# Substitutions in a minibinder against RecX

Target, the regulatory protein RecX from Flavobacteriales: MKNKLSYNELKFKMQYFCSYQERCHYEVLNKINSYNATYDEKESLITELINEDYLNETRFAKSFSRGKFKFKNWGRNRIKLELKRRRLSDINIKLGLSELDEKDYEEKFCNLFQRINNKYKNLNIMIRKKKIFDYLVYRGWEKDKIFKKINELQ

Starting binder, 90 residues: MSISEAFAKELVEAIKQDPSGKFIKERFREELKKGGPVDELKAVIRFLIRAYRQLIKQLKESGEDSARIKKLEESIEELKELLEELEEEE

This is the structural model for those sequences.
């Protein structure tokens, strides 16, 4: 545990923590707990951070969804799972996923499928199909979408 | 405390002394010329913008002179422009 900080010192640290990158309530509460804050300090501080617009669950969900889709090539199922693990509400998860343009989503899937298929082009077809499926399912792409593309390989 | 965290703390204290932000803008440009980590500088700018907004909110609730509030709003716009410039250089 960290040394005990005054409330104002803790508030400054949390304001900076949120300013470095978008944070959700779950992340900030865990960070506050690492400083051995009392229950009342934690409740007051999270409320102030929200009121001062350092924290916004909807803004976080949107930023997280865009970032994971763009930089990690995650599909909707993985993004939804990770937002649920961070205790976001169903409404905020829906709003976050709505940031993904359907045309961009389909294009990324097809390009990713082609890239992974080419990576394994020298493998036996049955092994290649399994590796493609496992890769894409782990990243949260829809199984029916994957099966349709895999069944086109012969 | 990280270098950018200590710098942010210095600037927050300076806001309390001179909310016009003239000294803050000069200090910030000096740190930028040193070639510090751009992501940490962006974090400091975001923090300052929120600090200025909170000061403006407090002044409005106390019935403060609109001319002082206007000057603070101009400082926010200058910081937003700087943030956009740093984000475009990536």
């Amino acid at each position: 545990m960290k040394n005990k900080l005054s409330y104002n010192e803790l508030k400054f640290k949390m304001q900076y923590f949120c300013s470095y990158q978008e944070r959700c309530h779950y992340e900030v509460l865990n960070k506050i707990n690492s400083y051995n804050a009392t229950y009342d300090e934690k409740e007051s501080l999270i409320t102030e951070l929200i009121n001062e617009d350092y924290l916004n669950e909807t803004r976080f969900a949107k930023s997280f969804s865009r970032g994971k889709f763009k930089f990690k090539n995650w599909g909707r199922n993985r993004i939804k799972l990770e937002l649920k693990r961070r205790r976001l509400s169903d409404i905020n998860i829906k709003l976050g996923l709505s940031e993904l343009d359907e045309k961009d989503y389909e294009e990324k899937f097809c390009n990713l499928f082609q890239r992974i298929n080419n990576k394994y082009k020298n493998l036996n077809i049955m092994i290649r199909k399994k590796k493609i499926f496992d890769y894409l399912v782990y990243r949260g792409w829809e199984k029916d979408k994957i099966f349709k593309k895999i069944n086109e390989l012969q | 405390m990280s270098i950018s965290e200590a710098f942010a703390k210095e600037l927050v204290e300076a806001i309390k002394q001179d909310p016009s932000g003239k000294f803050i803008k000069e200090r910030f440009r000096e740190e930028l010329k040193k070639g510090g980590p751009v992501d940490e500088l962006k974090a400091v700018i975001r923090f300052l913008i929120r600090a200025y907004r909170q000061l403006i909110k407090q002044l409005k609730e106390s019935g403060e002179d609109s001319a002082r509030i206007k000057k603070l709003e101009e400082s926010i716009e200058e910081l937003k422009e700087l943030l956009e410039e740093l984000e475009e250089e990536e």

The site comprises the target's helical residues F12, K13, Q15, Y16, S19, Y20 and E52, along with loop residues Q21 and Y54. The binder meets it with helices 1 and 3. All structures and binding effects here are computed predictions, not measurements. Each variant is built on and compared with the reference, the best design up to that point.

## Helix 3 and the target's tyrosines

Q: Binder E40 grazes target Y16 and Y20. Binder R50 hydrogen-bonds to the target's D53 backbone, rests on Y54 and lies near the like-charged R59. Do E40→H and R50→Q together make the predicted association less stable?

A: Yes, it is predicted to be less stable. No reliable bound arrangement emerges, so contacts cannot explain the loss, and neither substitution can be blamed alone. The starting design remains the reference.

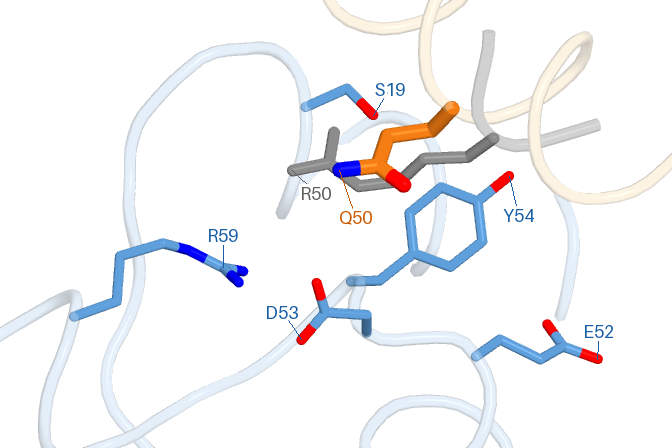
R50→Q near target D53, Y54 and R59, with the old side chain in gray, the new one in orange and target residues in blue. Throughout, dashed lines are the polar contacts of just the one model drawn; a bond that most other predictions lack is treated as absent in the text.

Q: Binder D39, in helix 3, only brushes target Y20. In predicted binding, is D39→R an improvement or a regression?

A: Neither; it performs on par and is not kept. The longer arginine lies against Y20 and hydrogen-bonds to target Y20 and Q21, but these added contacts bring no evident benefit.

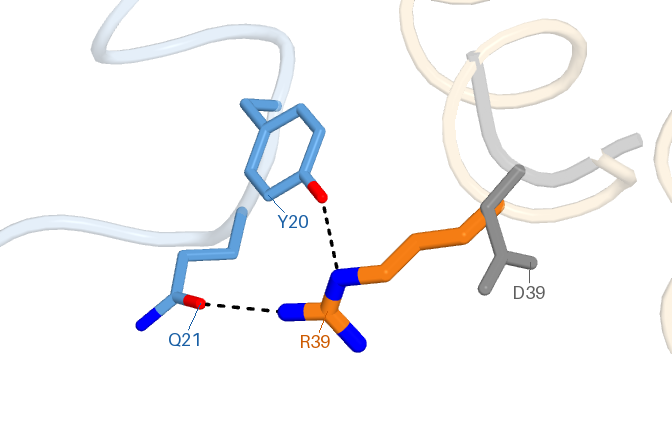
D39→R beside target Y20 and Q21.

Q: Binder R50 still touches target D53 and Y54, close to R59. What does R50→P do to modelled binding?

A: It strengthens predicted binding, and this variant becomes the reference. Proline gives up the bond to D53 but stays against Y54, and the backbone of binder F47 gains a hydrogen bond to that tyrosine. Removing a positive charge near target R59 may help. Proline also lacks a backbone NH, which could free a carbonyl in the preceding helical turn to accept the tyrosine's hydroxyl.

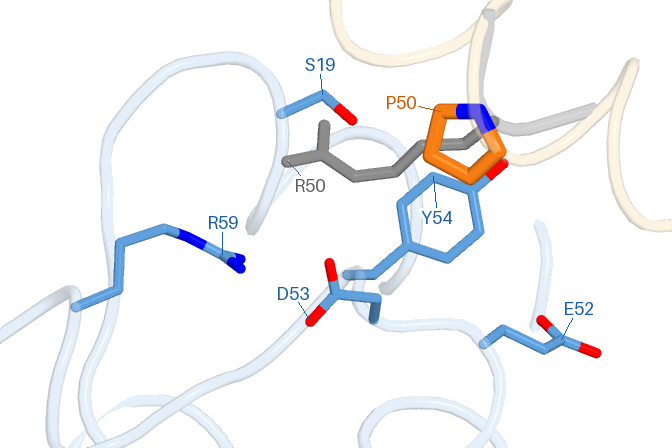
R50→P with target D53, Y54 and R59.

## Helix 1 at K13, helix 3 at Y54

Q: Binder E5, in helix 1, forms a salt bridge with target K13 and leans on Y16. What binding outcome is expected for E5→L?

A: Binding is likely impaired, so E5 stays. Leucine contacts target F12 and Y16 but cannot pair with K13. The charge pairing appears to be worth more here than added hydrophobic surface.

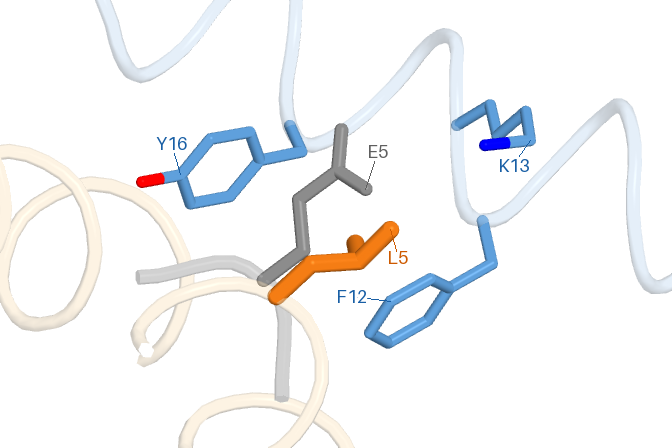
E5→L among target F12, K13 and Y16.

Q: Binder P50 sits against target Y54. Is the design predicted to be a worse binder after P50→F?

A: Yes, it is predicted to bind worse and is set aside. Phenylalanine reaches target D53 and Y54, and binder F47 now touches target S19, but the F47 backbone loses its bond to Y54. The bulky ring and restored backbone NH may undo the fit that proline allows.

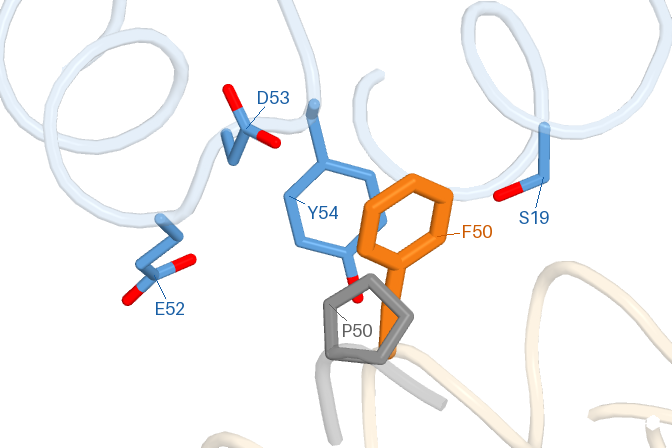
P50→F next to target D53 and Y54.

## The central patch and its flanks

Q: In helix 3, binder R46 lies against target S19 and hydrogen-bonds to its backbone. Binder F47 nestles among target F12, Q15, Y16 and Y54, with its backbone bonded to Y54. Do R46→S and F47→Q make the modelled association less stable?

A: Yes, much less stable in the prediction, with no dependable placement of the binder. Serine probably cannot reach S19, and glutamine is a polar replacement for a ring in aromatic surroundings. Either could be responsible, and both are dropped.

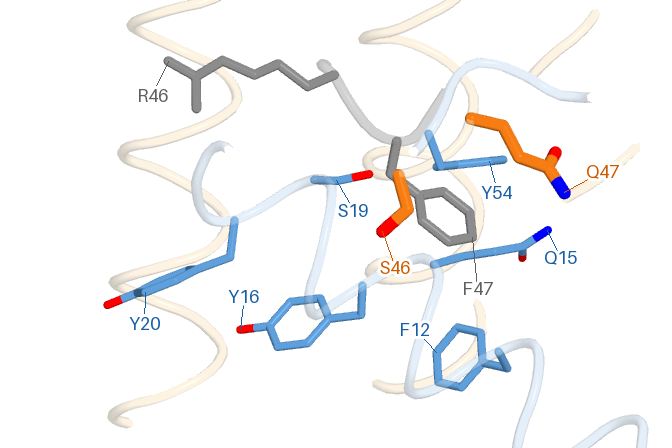
R46→S and F47→Q with target F12, Q15, Y16, S19 and Y54.

Q: Binder E5 pairs with target K13 and touches Y16, while binder Q54, in helix 3, rests on target E52. Is the variant with E5→F and Q54→E a predicted improvement or a regression?

A: A large predicted regression, which leaves the reference unchanged. The bound geometry is uncertain. Phenylalanine cannot form the salt bridge, and the new glutamate could repel target E52, but their effects cannot be separated.

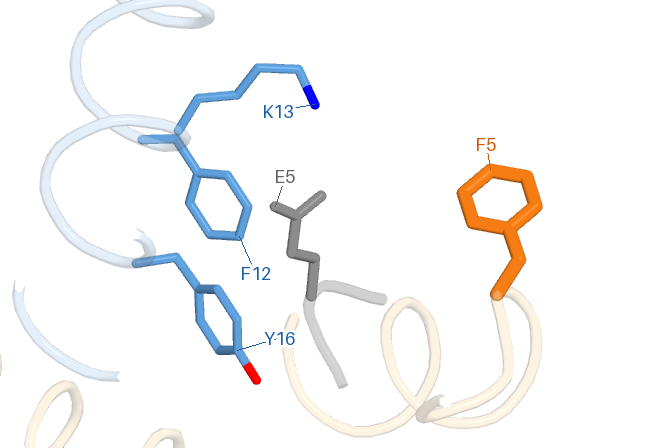
E5→F near target F12, K13 and Y16, with the variant laid onto the earlier design's pose.

Q: Binder F47 contacts target F12, Q15, Y16 and Y54. What does F47→E alone do to computed binding?

A: It greatly weakens predicted binding and is discarded. No convincing complex is obtained. This single substitution isolates position 47: the patch probably needs a hydrophobic ring, and burying a carboxylate there would mean stripping away its water at high cost.

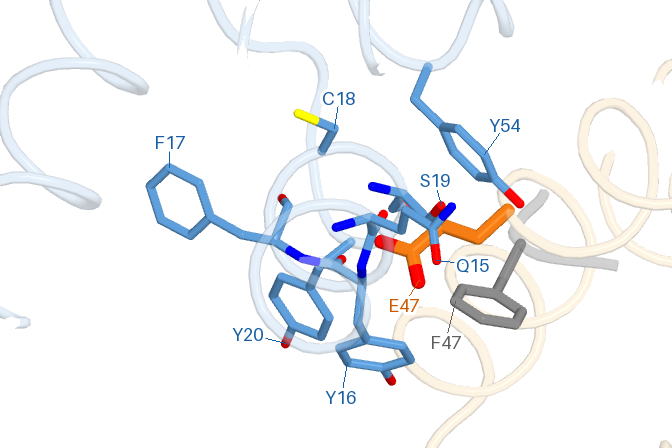
F47→E near target Q15, Y16, S19 and Y54, with the variant laid onto the earlier design's pose.

## The N-terminus and contacts along the target's F12–Y20 helix

Q: Binder M1 lies in the terminal loop and has no persistent contact with the target. What binding outcome is expected for M1→Q?

A: Binding is likely comparable to the reference, and M1 is retained. Glutamine makes no lasting contact either, as fits a position outside the interface.

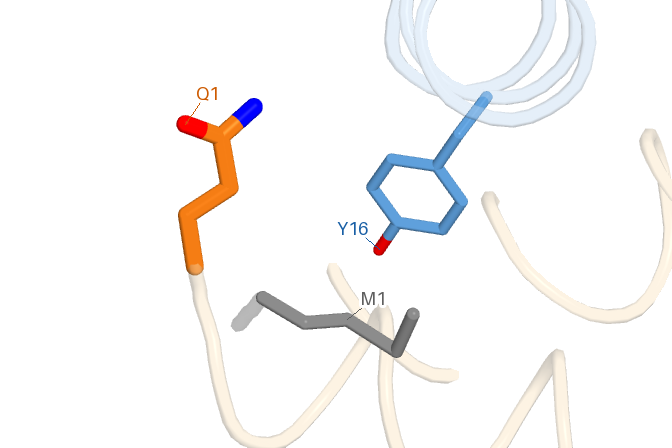
M1→Q with target Y16, the old binder laid onto the new pose.

Q: Binder E5 engages target K13 and Y16, and binder R46 engages target S19. Is the design predicted to be a worse binder after E5→Y and R46→T?

A: Yes, it is predicted to bind far worse, and neither substitution is kept. The binder has no well-defined position. Tyrosine lacks the charge to pair with K13, and threonine is probably too short to reach the S19 backbone, though the share due to each is unknown.

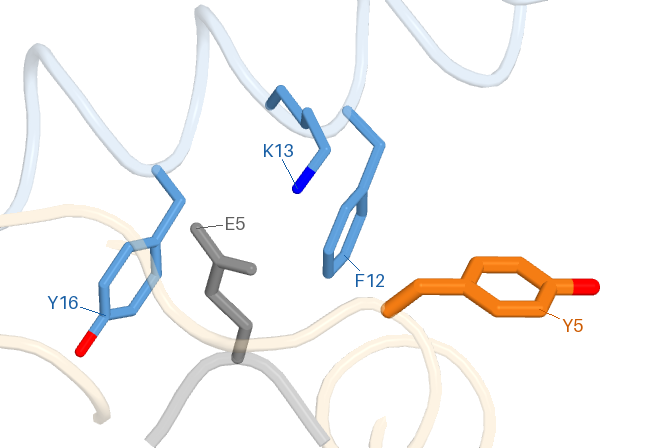
E5→Y near target F12, K13 and Y16, with the variant laid onto the earlier design's pose.

Q: Binder K9, in helix 1, lies on target F12, and binder D39 has no steady partner in the current reference. Do K9→L and D39→R make the predicted association less stable?

A: No, it is predicted to be much more stable, and both are carried forward. Leucine keeps the F12 contact, while arginine lies against target Y20 and hydrogen-bonds to it. Binder A8 now touches F12 as well, and binder E40 gains packing and a hydrogen bond with Y20.

Leucine plausibly suits the F12 ring better than a charged lysine does. D39→R alone made little difference earlier, which hints at a role for L9. However, that was before P50 was introduced, and K9→L is not tested alone, so the credit belongs to the pair.

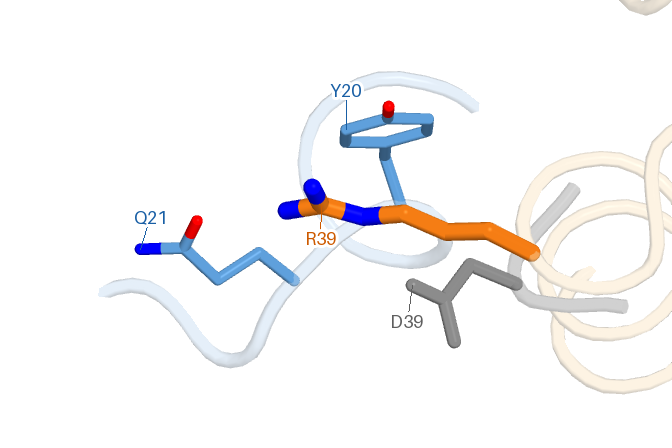
D39→R with target Y20 and Q21.

## Helix 1 beside Y16

Q: Binder S4 hydrogen-bonds to target Y16. In predicted binding, is S4→G an improvement or a regression?

A: A predicted improvement, making this the reference. Glycine only skims Y16 and binder E40 loses its bond to target Y20, while binder E5 gains packing against target K13. Removing the side chain may let helix 1 settle more comfortably, but the contacts do not clearly explain the gain.

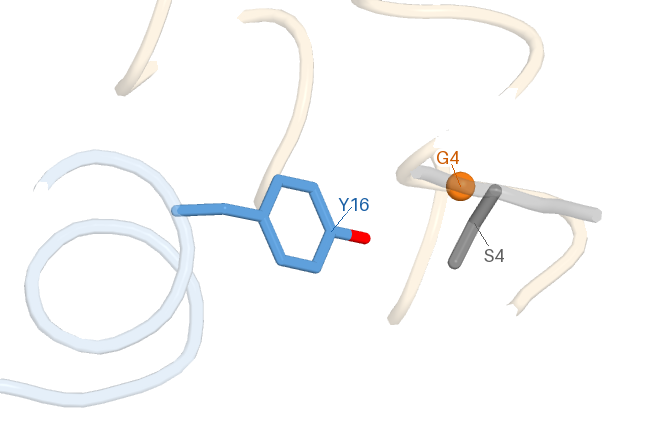
S4→G beside target Y16.

Q: Binder A8, within helix 1, fits against target F12 and Y16. What does A8→P do to modelled binding?

A: It sharply weakens predicted binding, so A8 stays. Proline holds no stable contact with the target. Binder E5 stops packing against target F12 and K13, and binder E40 loses a hydrogen bond to target Y16. Proline probably distorts helix 1 and pulls this face away from the site.

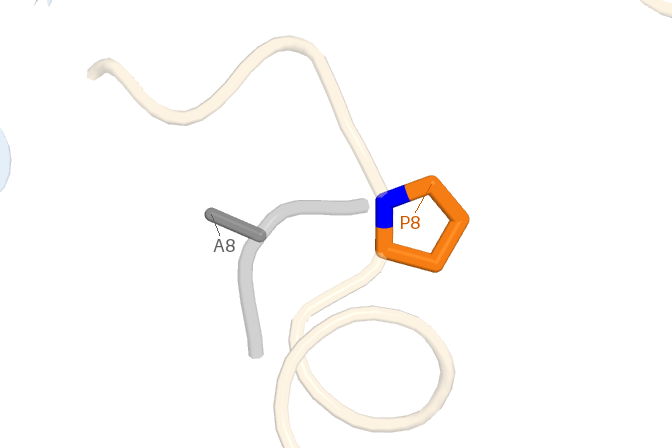
A8→P, with the old binder laid onto the new pose and no target residue near enough to be drawn.

## The helix 3 turn facing Y54

Q: Binder A51 hydrogen-bonds to target Y54 through its backbone. What binding outcome is expected for A51→G?

A: Binding is likely comparable, and the reference keeps A51. Glycine makes the same backbone bond, suggesting that the methyl group adds little.

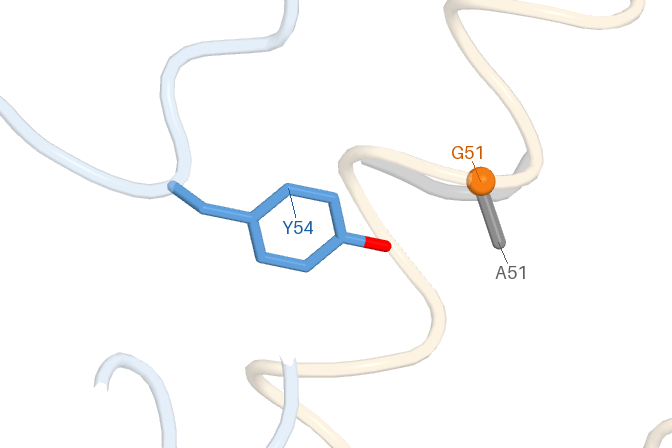
A51→G beside target Y54.

Q: Binder P50 rests on target Y54. Is the design predicted to be a worse binder after P50→D?

A: Yes, it is predicted to bind far worse, and P50 remains. No trustworthy bound structure results. Aspartate removes proline's nonpolar ring and brings a negative charge near target E52 and D53, either of which could contribute.

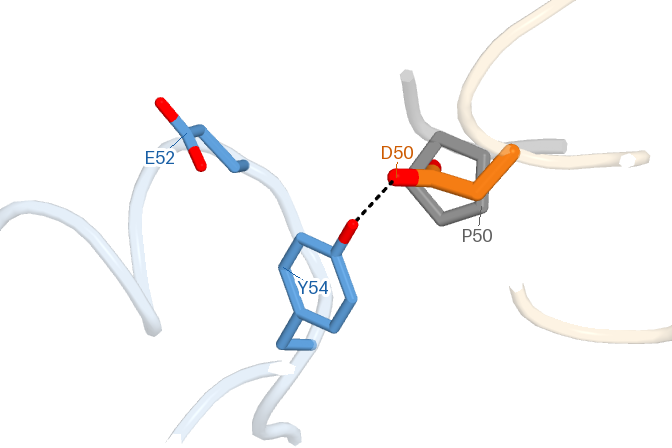
P50→D near target E52 and Y54.

## What this target wants from a binder

The best design carries S4→G, K9→L, D39→R and R50→P. It is predicted to bind far better than the starting design, with a confidently modelled interface.

Final binder: MSIGEAFALELVEAIKQDPSGKFIKERFREELKKGGPVRELKAVIRFLIPAYRQLIKQLKESGEDSARIKKLEESIEELKELLEELEEEE

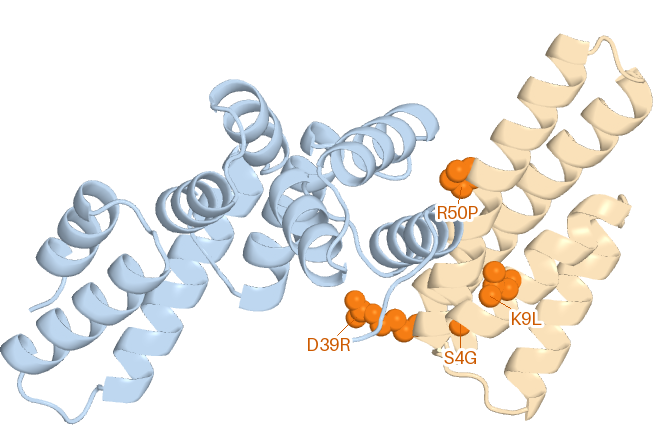
The final complex, with the target in pale blue, the binder in pale orange and side chains that differ from the start as orange spheres.

The predictions favor nonpolar side chains against the target's aromatic surface. Binder F47 sits among target F12, Q15 and Y54, while the small binder residues A8 and A43 lie against target F12 and Y16, and Y16 and Y20, respectively. At binder position 50, proline is preferred to arginine, phenylalanine or aspartate, and the backbones of positions 47 and 51 bond to target Y54. Glycine is favored over serine at binder position 4.

Around this center, the predictions favor binder E5 paired with target K13, and L9 on target F12 in combination with R39 on target Y20. Binder E40, R46 and Q54, which meet target Y16, S19 and E52, seem worth retaining, although each is changed only alongside another substitution. Binder positions 1 and 51 tolerate the replacements tried.

The predictions argue against a negative charge at binder position 47 or 50, proline at position 8, and trading the salt bridge at position 5 for hydrophobic contact.